# An antibody interface on CutA

The target was CutA, a periplasmic divalent cation tolerance protein from Streptomyces lividans.

Target sequence: MDHEIVIAQTTSDDEEQAKSLARGAVESKLAAGVHIDAPITAFYWWQGKVEAAQEWRISYMTSSDRLPALEAWLHERHPYDVPQWVTLPVTGGSEAYLSWVVDETRPQ

Starting antibody Fv: VH: QVQLVESGGGVVQPGRSLRLSCAASGFTFSEYAMHWVRQAPGKGLEWVALIKRDPKYKYYSDSVKGRFTISRDNSKNTLYLQLKSLRPDDTAVYYCVGAESKGYSHMFSHWGQGTLVTVSS VL: DIQMTQSPSSLSASIGDRVTITCRASRHIRNKLNWYQHKPGRAPKLLIYEASKLDAGVPSRFSGSGSGTDFTFTISSLQPEDFATYYCQQGYDIKSAFGGGTKVDIK

Folding the sequences together gives this model.
Amino acid sequence: MDHEIVIAQTTSDDEEQAKSLARGAVESKLAAGVHIDAPITAFYWWQGKVEAAQEWRISYMTSSDRLPALEAWLHERHPYDVPQWVTLPVTGGSEAYLSWVVDETRPQ
Amino acid sequence: QVQLVESGGGVVQPGRSLRLSCAASGFTFSEYAMHWVRQAPGKGLEWVALIKRDPKYKYYSDSVKGRFTISRDNSKNTLYLQLKSLRPDDTAVYYCVGAESKGYSHMFSHWGQGTLVTVSS
Amino acid sequence: DIQMTQSPSSLSASIGDRVTITCRASRHIRNKLNWYQHKPGRAPKLLIYEASKLDAGVPSRFSGSGSGTDFTFTISSLQPEDFATYYCQQGYDIKSAFGGGTKVDIK
């Protein structure tokens, strides 16, 4: 396997936008699979006060060579000014699954 | 107190270029997404362009895409709009606008007084 | 792109009247809808954000309601300073859009 596998994560406060950001990434071969978690409560500082919001976490299973394209694609469509963008290395997995991730994320 | 002051408007012929500037003060400019909004004579408000606080992320209405370029210099607290290939229907008052960029709400909380661009032969 | 349809385009009203303006989005925008007041020669002013929340210092006679695609803006008792043009604006999509505006004139 010539590419490392990574999980990239963002959030949205709108479920239909989260679904759109998930579906589009798969259609564009930027991710092999995408998970949207059940809604979570996020706490953060904004404008001098702690706010709480309901958000959907979006986790992209992808290959490391596709990360720059996925990040650019996401930011072009994400309505947040500063959307969450974090990456987590996948340190192992079944050979068949990881190979599938690489195969499904080849540039078109 | 919050101020946004636009400059660079004027009368130009079709096909020519202008550069608009917006000087910001009274708030932390680098923490705001910035927009341009215009109003043609006798018409309503029209959103033109957005630049996020990370200035590599820029977005345009279809009416100006490919002709206008938004930019910002956070060290100078200045927003810019480069207008190229101007048409008579670009005639408008152009407003510099600061948007709430924190959280999930995008609202236009800070407005300048506007600068007039007139495109006529 | 999301189109915003605002109605009426104009109305005439007397001081003390209840004024109602509607805004419809071409797609579901949840509560990401804002209202602005614009007077000639002045910058637009934010009145209401997230469909129903008043911006600081905005009089309580202004209110907003709605979610999804249909939104309503109300002035409960029109005052002399309220004669202006009002705009809705969606903040849902990265490319924002305004309604066509509603001019509120003295009758």

The target site combined a loop running from His78 to Pro83, the helical His75 and Glu76, a strand surface bearing Tyr44 and Trp46, and the acidic pair Asp13 and Asp14. Initially, heavy Lys52 and Arg53 met target Asp81, heavy Tyr57 and Tyr59 lay by the helix, and the light chain reached the acidic pair. Numbering runs sequentially along each chain.

All structures and binding effects here came from computation, and none was measured. Each candidate was built on, and compared with, the current lead, at first the starting antibody.

## The heavy loops and the light-chain edge

The first candidate changed heavy lysine 102 to phenylalanine and light tyrosine 92 to asparagine, and was a poorer predicted binder. Heavy Lys102 had rested on target Trp46, while light Tyr92 had packed against and hydrogen-bonded to target Asp14. No reliable complex emerged, so neither change could be singled out.

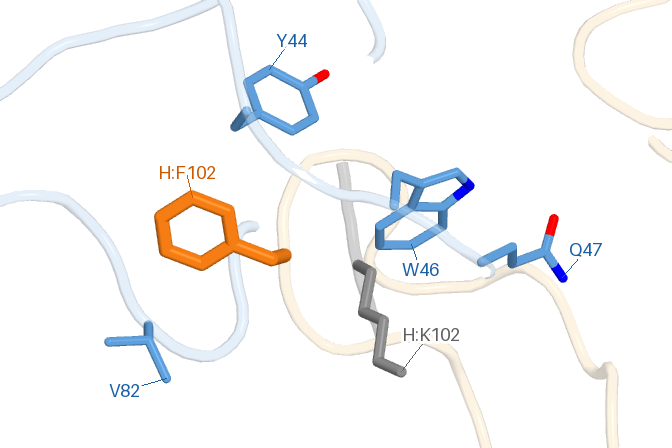
Heavy lysine 102 to phenylalanine near target Tyr44, Trp46, Gln47 and Val82, with the old side chain gray, the new one orange and the target blue. Here and below, any dashes link polar atoms that lie close in one sampled model; some don't hold up in repeat predictions, and the text doesn't count them.

Changing heavy tyrosine 57 to glycine and heavy lysine 102 to aspartate was computed to be strongly unfavorable. The pair removed a ring from target His75 and a long side chain from target Trp46. Extra negative charge may also have suited this acidic site badly, but the pose was too uncertain to tell.

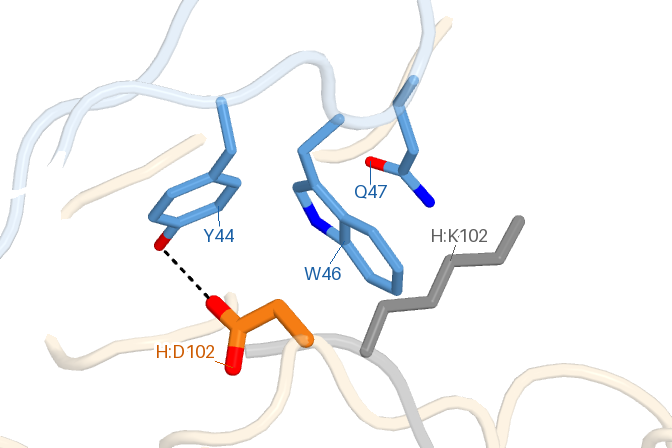
Heavy lysine 102 to aspartate beside target Tyr44, Trp46 and Gln47.

Heavy serine 101 to lysine, with light lysine 32 to tyrosine, gave a much poorer predicted binder. The serine had only grazed target Asp81, whereas light Lys32 had formed a salt bridge with target Asp13. Tyrosine cannot supply that charge, a plausible cost, although no dependable pose was available to confirm it.

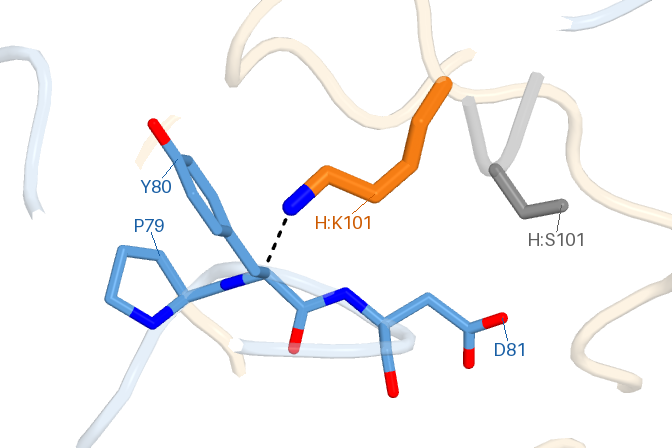
Heavy serine 101 to lysine near target Pro79, Tyr80 and Asp81.

Next came heavy tyrosine 104 to threonine and light tyrosine 92 to aspartate, together computed to be highly unfavorable. Heavy Tyr104 had brushed target Tyr80, and light Tyr92 had bonded to target Asp14. An aspartate might repel that acidic neighbor, but the placement of the antibody was again uncertain.

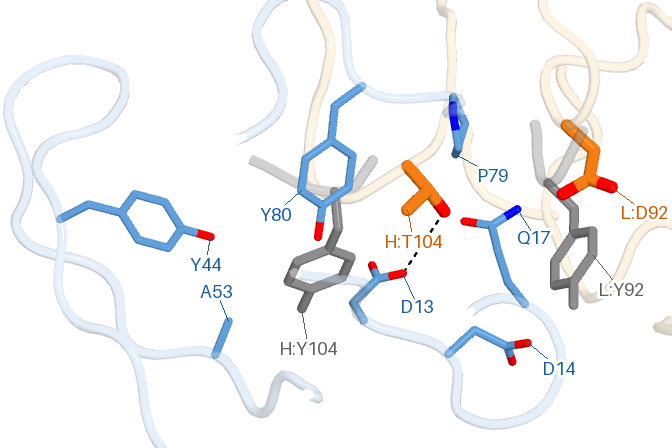
Heavy tyrosine 104 to threonine and light tyrosine 92 to aspartate among target Asp13, Asp14, Gln17, Pro79 and Tyr80.

Heavy tyrosine 32 to histidine left predicted binding about the same. The tyrosine had no consistent contact, and the histidine only skimmed target Asp81, suggesting a peripheral position. The starting antibody remained the current lead.

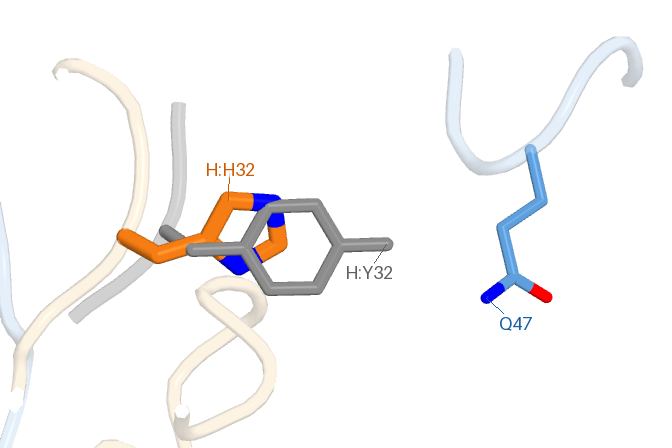
Heavy tyrosine 32 to histidine near target Gln47.

## CDR-H3 and the aromatic surface

Heavy lysine 102 to leucine, made alone, was computed to be neutral and was not kept. Packing moved from target Trp46 to target Tyr44. Leucine's hydrocarbon apparently served as well as lysine's against these rings, so a positive charge was not essential here in the starting antibody.

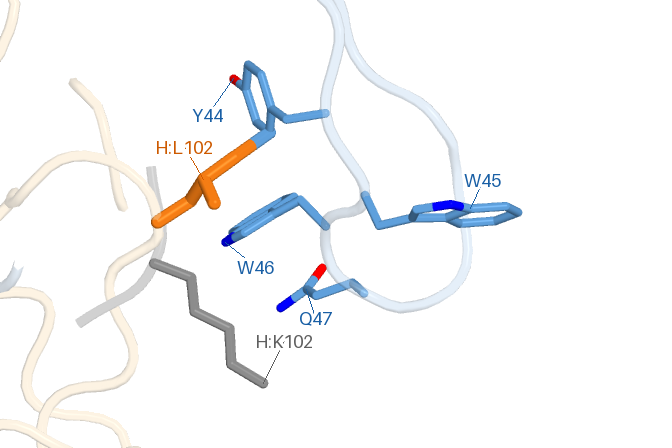
Heavy lysine 102 to leucine beside target Tyr44, Trp45, Trp46 and Gln47.

Heavy glutamate 100 to aspartate, with heavy glycine 103 to phenylalanine, produced a better predicted binder. The aspartate hydrogen-bonded to target Gln47, which the glutamate had only approached. Where glycine had scarcely reached target Tyr80, the new ring packed on both it and target Tyr44. Either gain could have mattered, and both changes entered the current lead.

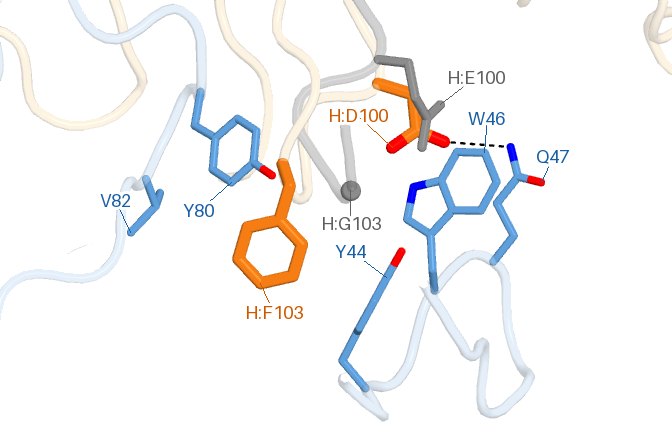
Heavy glycine 103 to phenylalanine and glutamate 100 to aspartate with target Tyr44, Trp46, Gln47, Tyr80 and Val82.

Heavy serine 105 to proline was computed to be strongly favorable and was carried forward. Proline gave up the serine's hydrogen bond to the backbone of target Pro79 but still packed on target Asp81. Nearby, heavy Phe103 gained contact with target Ala53, and heavy Tyr104 with target Pro79. Proline restricts the backbone, so it may have held the loop in a shape that presented these rings well.

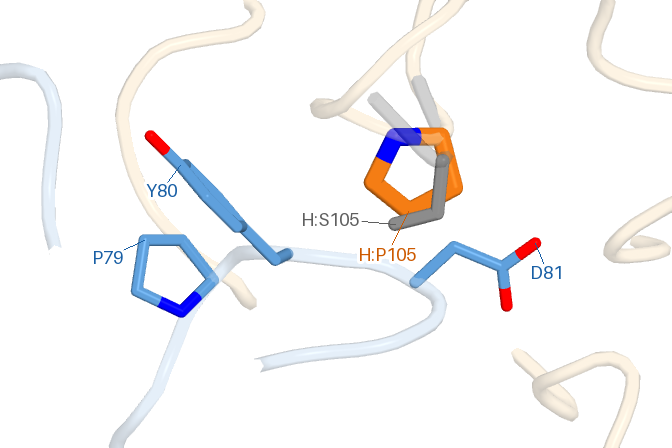
Heavy serine 105 to proline beside target Pro79, Tyr80 and Asp81.

With heavy phenylalanine 103 to leucine, predicted binding was essentially unchanged. Leucine kept the packing on target Tyr44 and Tyr80 and a backbone hydrogen bond with target Asp81, while trading target Ala53 and Glu55 for Asp13. A nonaromatic hydrophobic group therefore seemed sufficient, though the current lead kept phenylalanine.

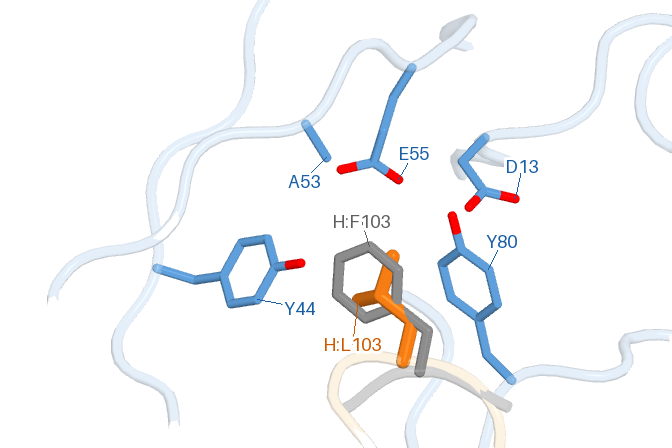
Heavy phenylalanine 103 to leucine among target Asp13, Tyr44, Ala53, Glu55 and Tyr80.

## Around the Pro79 to Asp81 stretch of the target

A candidate combining heavy lysine 52 to isoleucine with light isoleucine 94 to valine was a poorer predicted binder. Heavy Ile52 still touched target Asp81 but could not replace lysine's hydrogen bonds to the backbone of target His78 and Tyr80. Light Val94 packed on target Arg77 and His78 instead of Pro79, and heavy Tyr59 left target Glu76. The missing bonds offered a likely, though not isolated, cause.

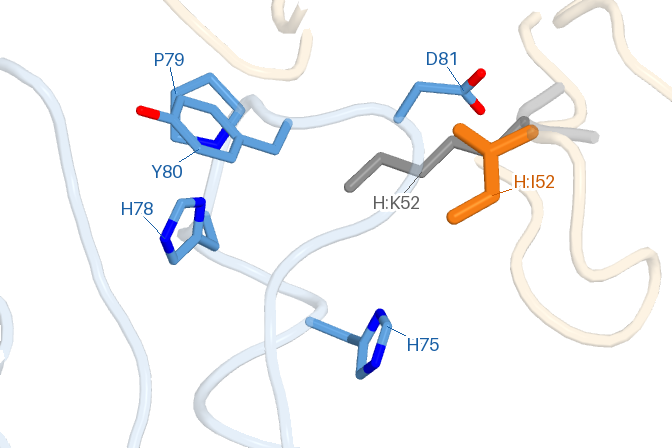
Heavy lysine 52 to isoleucine near target His75, His78, Pro79, Tyr80 and Asp81.

Heavy aspartate 100 to glutamine was computed to be unfavorable. In this setting both residues made only marginal contact with target Trp46 and Gln47, so the contacts did not explain the difference.

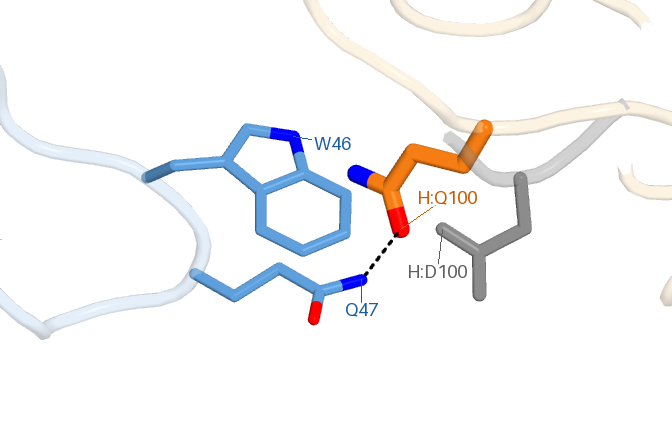
Heavy aspartate 100 to glutamine beside target Trp46 and Gln47.

Changing heavy phenylalanine 103 to tyrosine and heavy proline 105 back to serine yielded a poorer predicted binder. The tyrosine packed on target Tyr44 and Tyr80 but lost Ala53, Glu55 and the backbone bond to Asp81. The serine hardly reached target Pro79, and heavy Lys102 lost a salt bridge with target Glu51. This fitted a shaping role for proline, without revealing the effect of tyrosine alone.

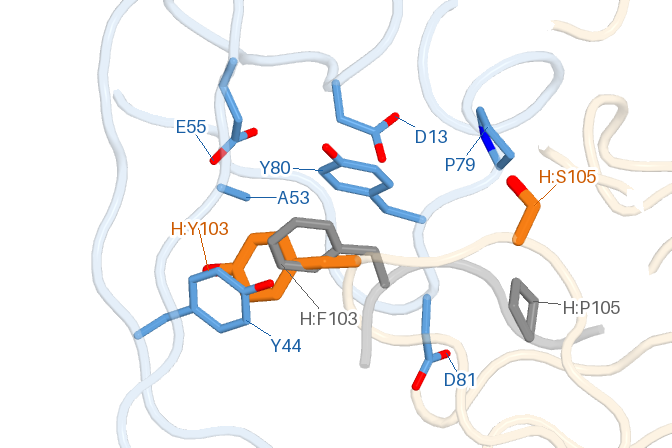
Heavy phenylalanine 103 to tyrosine and proline 105 to serine with target Tyr44, Ala53, Glu55, Pro79, Tyr80 and Asp81.

Heavy tyrosine 59 to histidine and heavy tyrosine 104 to isoleucine were jointly computed to be unfavorable. The shorter histidine kept target Glu76 but lost the hydrogen bond to the backbone of target His75. Heavy Tyr104 had bonded to target Asp13 and packed on it, Pro79 and Tyr80, whereas isoleucine lay against target Trp46. Heavy Lys102 also lost its packing and salt bridge, suggesting that the loop had shifted.

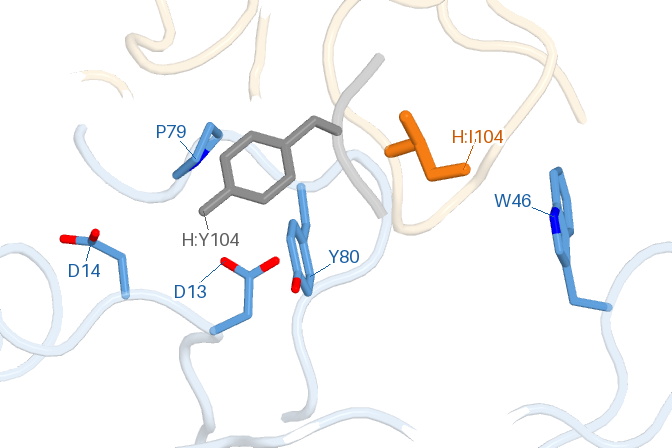
Heavy tyrosine 104 to isoleucine with target Asp13, Asp14, Trp46, Pro79 and Tyr80.

## CDR-L1 and the acidic pair

Heavy lysine 102 to serine, with light arginine 30 to tyrosine, made a far poorer predicted binder. The lysine had packed on target Tyr44 and Trp46, hydrogen-bonded to the former and paired with target Glu51. The arginine had formed salt bridges with target Asp13 and Asp14. Serine is short and both replacements are uncharged, but without a credible pose the loss could not be apportioned.

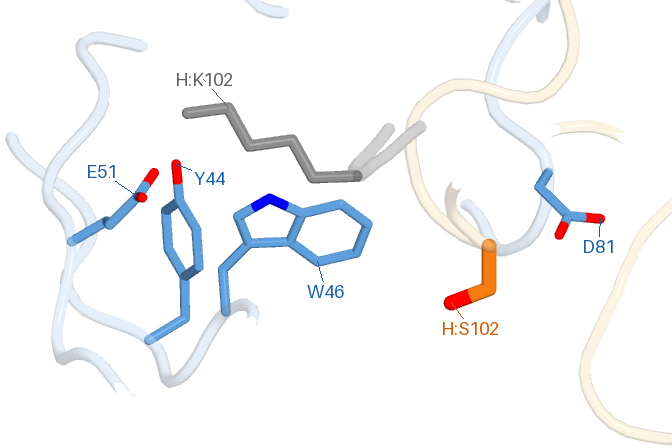
Heavy lysine 102 to serine, laid onto the earlier design's pose, with target Tyr44, Trp46, Glu51 and Asp81.

Heavy serine 101 to glycine and light arginine 30 to asparagine were computed to be favorable, and both joined the current lead. Glycine, like serine, only grazed target Trp46. Asparagine gave up the salt bridges but packed on and hydrogen-bonded to target Asp14. Light His28 newly engaged target Asp14 and Glu16, and heavy Tyr57 bonded to target His75. Closer polar fit may have outweighed the lost charge, although glycine's backbone freedom could also have contributed.

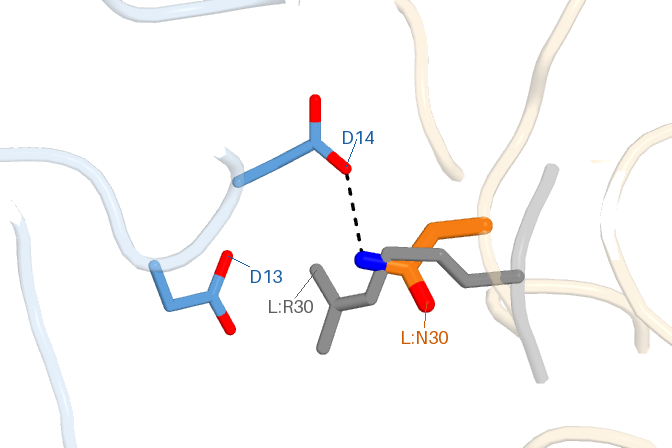
Light arginine 30 to asparagine beside target Asp13 and Asp14.

## Heavy position 105 and its surroundings

Heavy proline 105 to lysine gave a much poorer predicted binder. Proline had packed on target Tyr80 and Asp81, but lysine lay against target Trp46, and heavy Lys102 lost its packing on target Tyr44 and Trp46. Despite the acidic surroundings, a positive charge did not appear to make up for altered loop geometry.

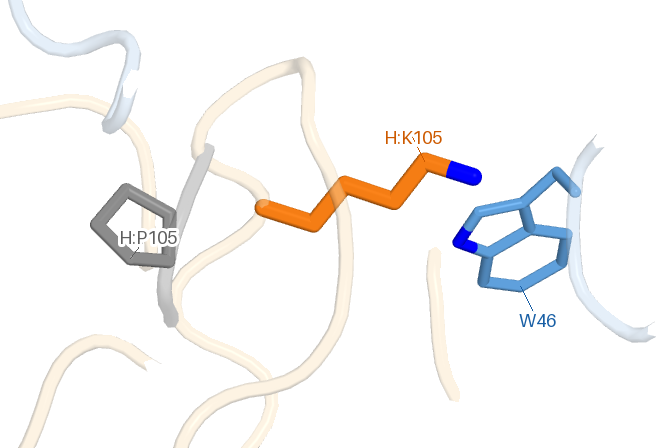
Heavy proline 105 to lysine near target Trp46, with the old binder laid onto the new pose.

Heavy proline 105 to leucine, with light aspartate 93 to isoleucine, was computed to be unfavorable. Leucine packed on target Pro79, Tyr80 and Asp81 and made a backbone hydrogen bond with Pro79, while light position 93 lost its faint contact with that residue. Elsewhere, heavy Lys52 exchanged its bond to target His78 for bonding to His75, and heavy Tyr57 lost its own bond to His75. Richer local contact may have come at the expense of overall fit, though the light-chain change could share responsibility.

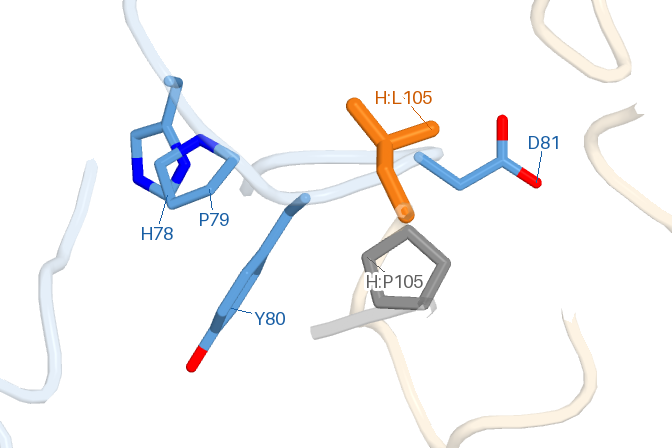
Heavy proline 105 to leucine beside target His78, Pro79, Tyr80 and Asp81.

## The whole interface

The best design carried heavy Asp100, Gly101, Phe103 and Pro105, together with light Asn30. It was a far better predicted binder than the starting antibody, with a confidently modelled interface.

Final sequence: VH: QVQLVESGGGVVQPGRSLRLSCAASGFTFSEYAMHWVRQAPGKGLEWVALIKRDPKYKYYSDSVKGRFTISRDNSKNTLYLQLKSLRPDDTAVYYCVGADGKFYPHMFSHWGQGTLVTVSS VL: DIQMTQSPSSLSASIGDRVTITCRASRHINNKLNWYQHKPGRAPKLLIYEASKLDAGVPSRFSGSGSGTDFTFTISSLQPEDFATYYCQQGYDIKSAFGGGTKVDIK

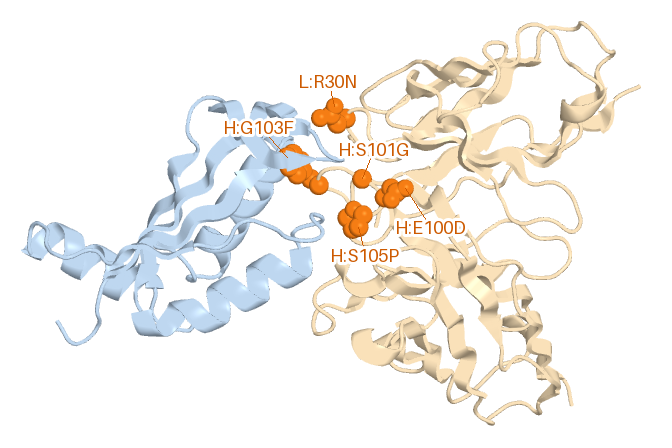
The final complex, with the target pale blue, the antibody pale orange and the side chains that differ from the start as orange spheres.

The predictions favored a CDR-H3 that spanned the target's aromatic surface and the loop around its Asp81. Proline at heavy 105 had the clearest support. Heavy 103 suited a hydrophobic group, phenylalanine or leucine, against target Tyr44 and Tyr80. Tyrosine at heavy 104 supplied both packing and hydrogen bonds, lysine at heavy 102 reached target Glu51 across the rings, and aspartate was preferred to glutamine at heavy 100.

Around that core, the favored model placed heavy Lys52 against the target loop's backbone, heavy Arg53 against target Asp81, and heavy Tyr57 and Tyr59 along the helix. The target's acidic pair was met by positive light Lys32 and by hydrogen-bonding side chains at light 28, 30 and 92, while light Ile94 covered target Pro79.

The predictions argued against replacing the proline and, on the weaker evidence of paired changes, against short polar residues at heavy 102, removing the contacting tyrosines, or taking the charge from heavy Lys52 or light Lys32.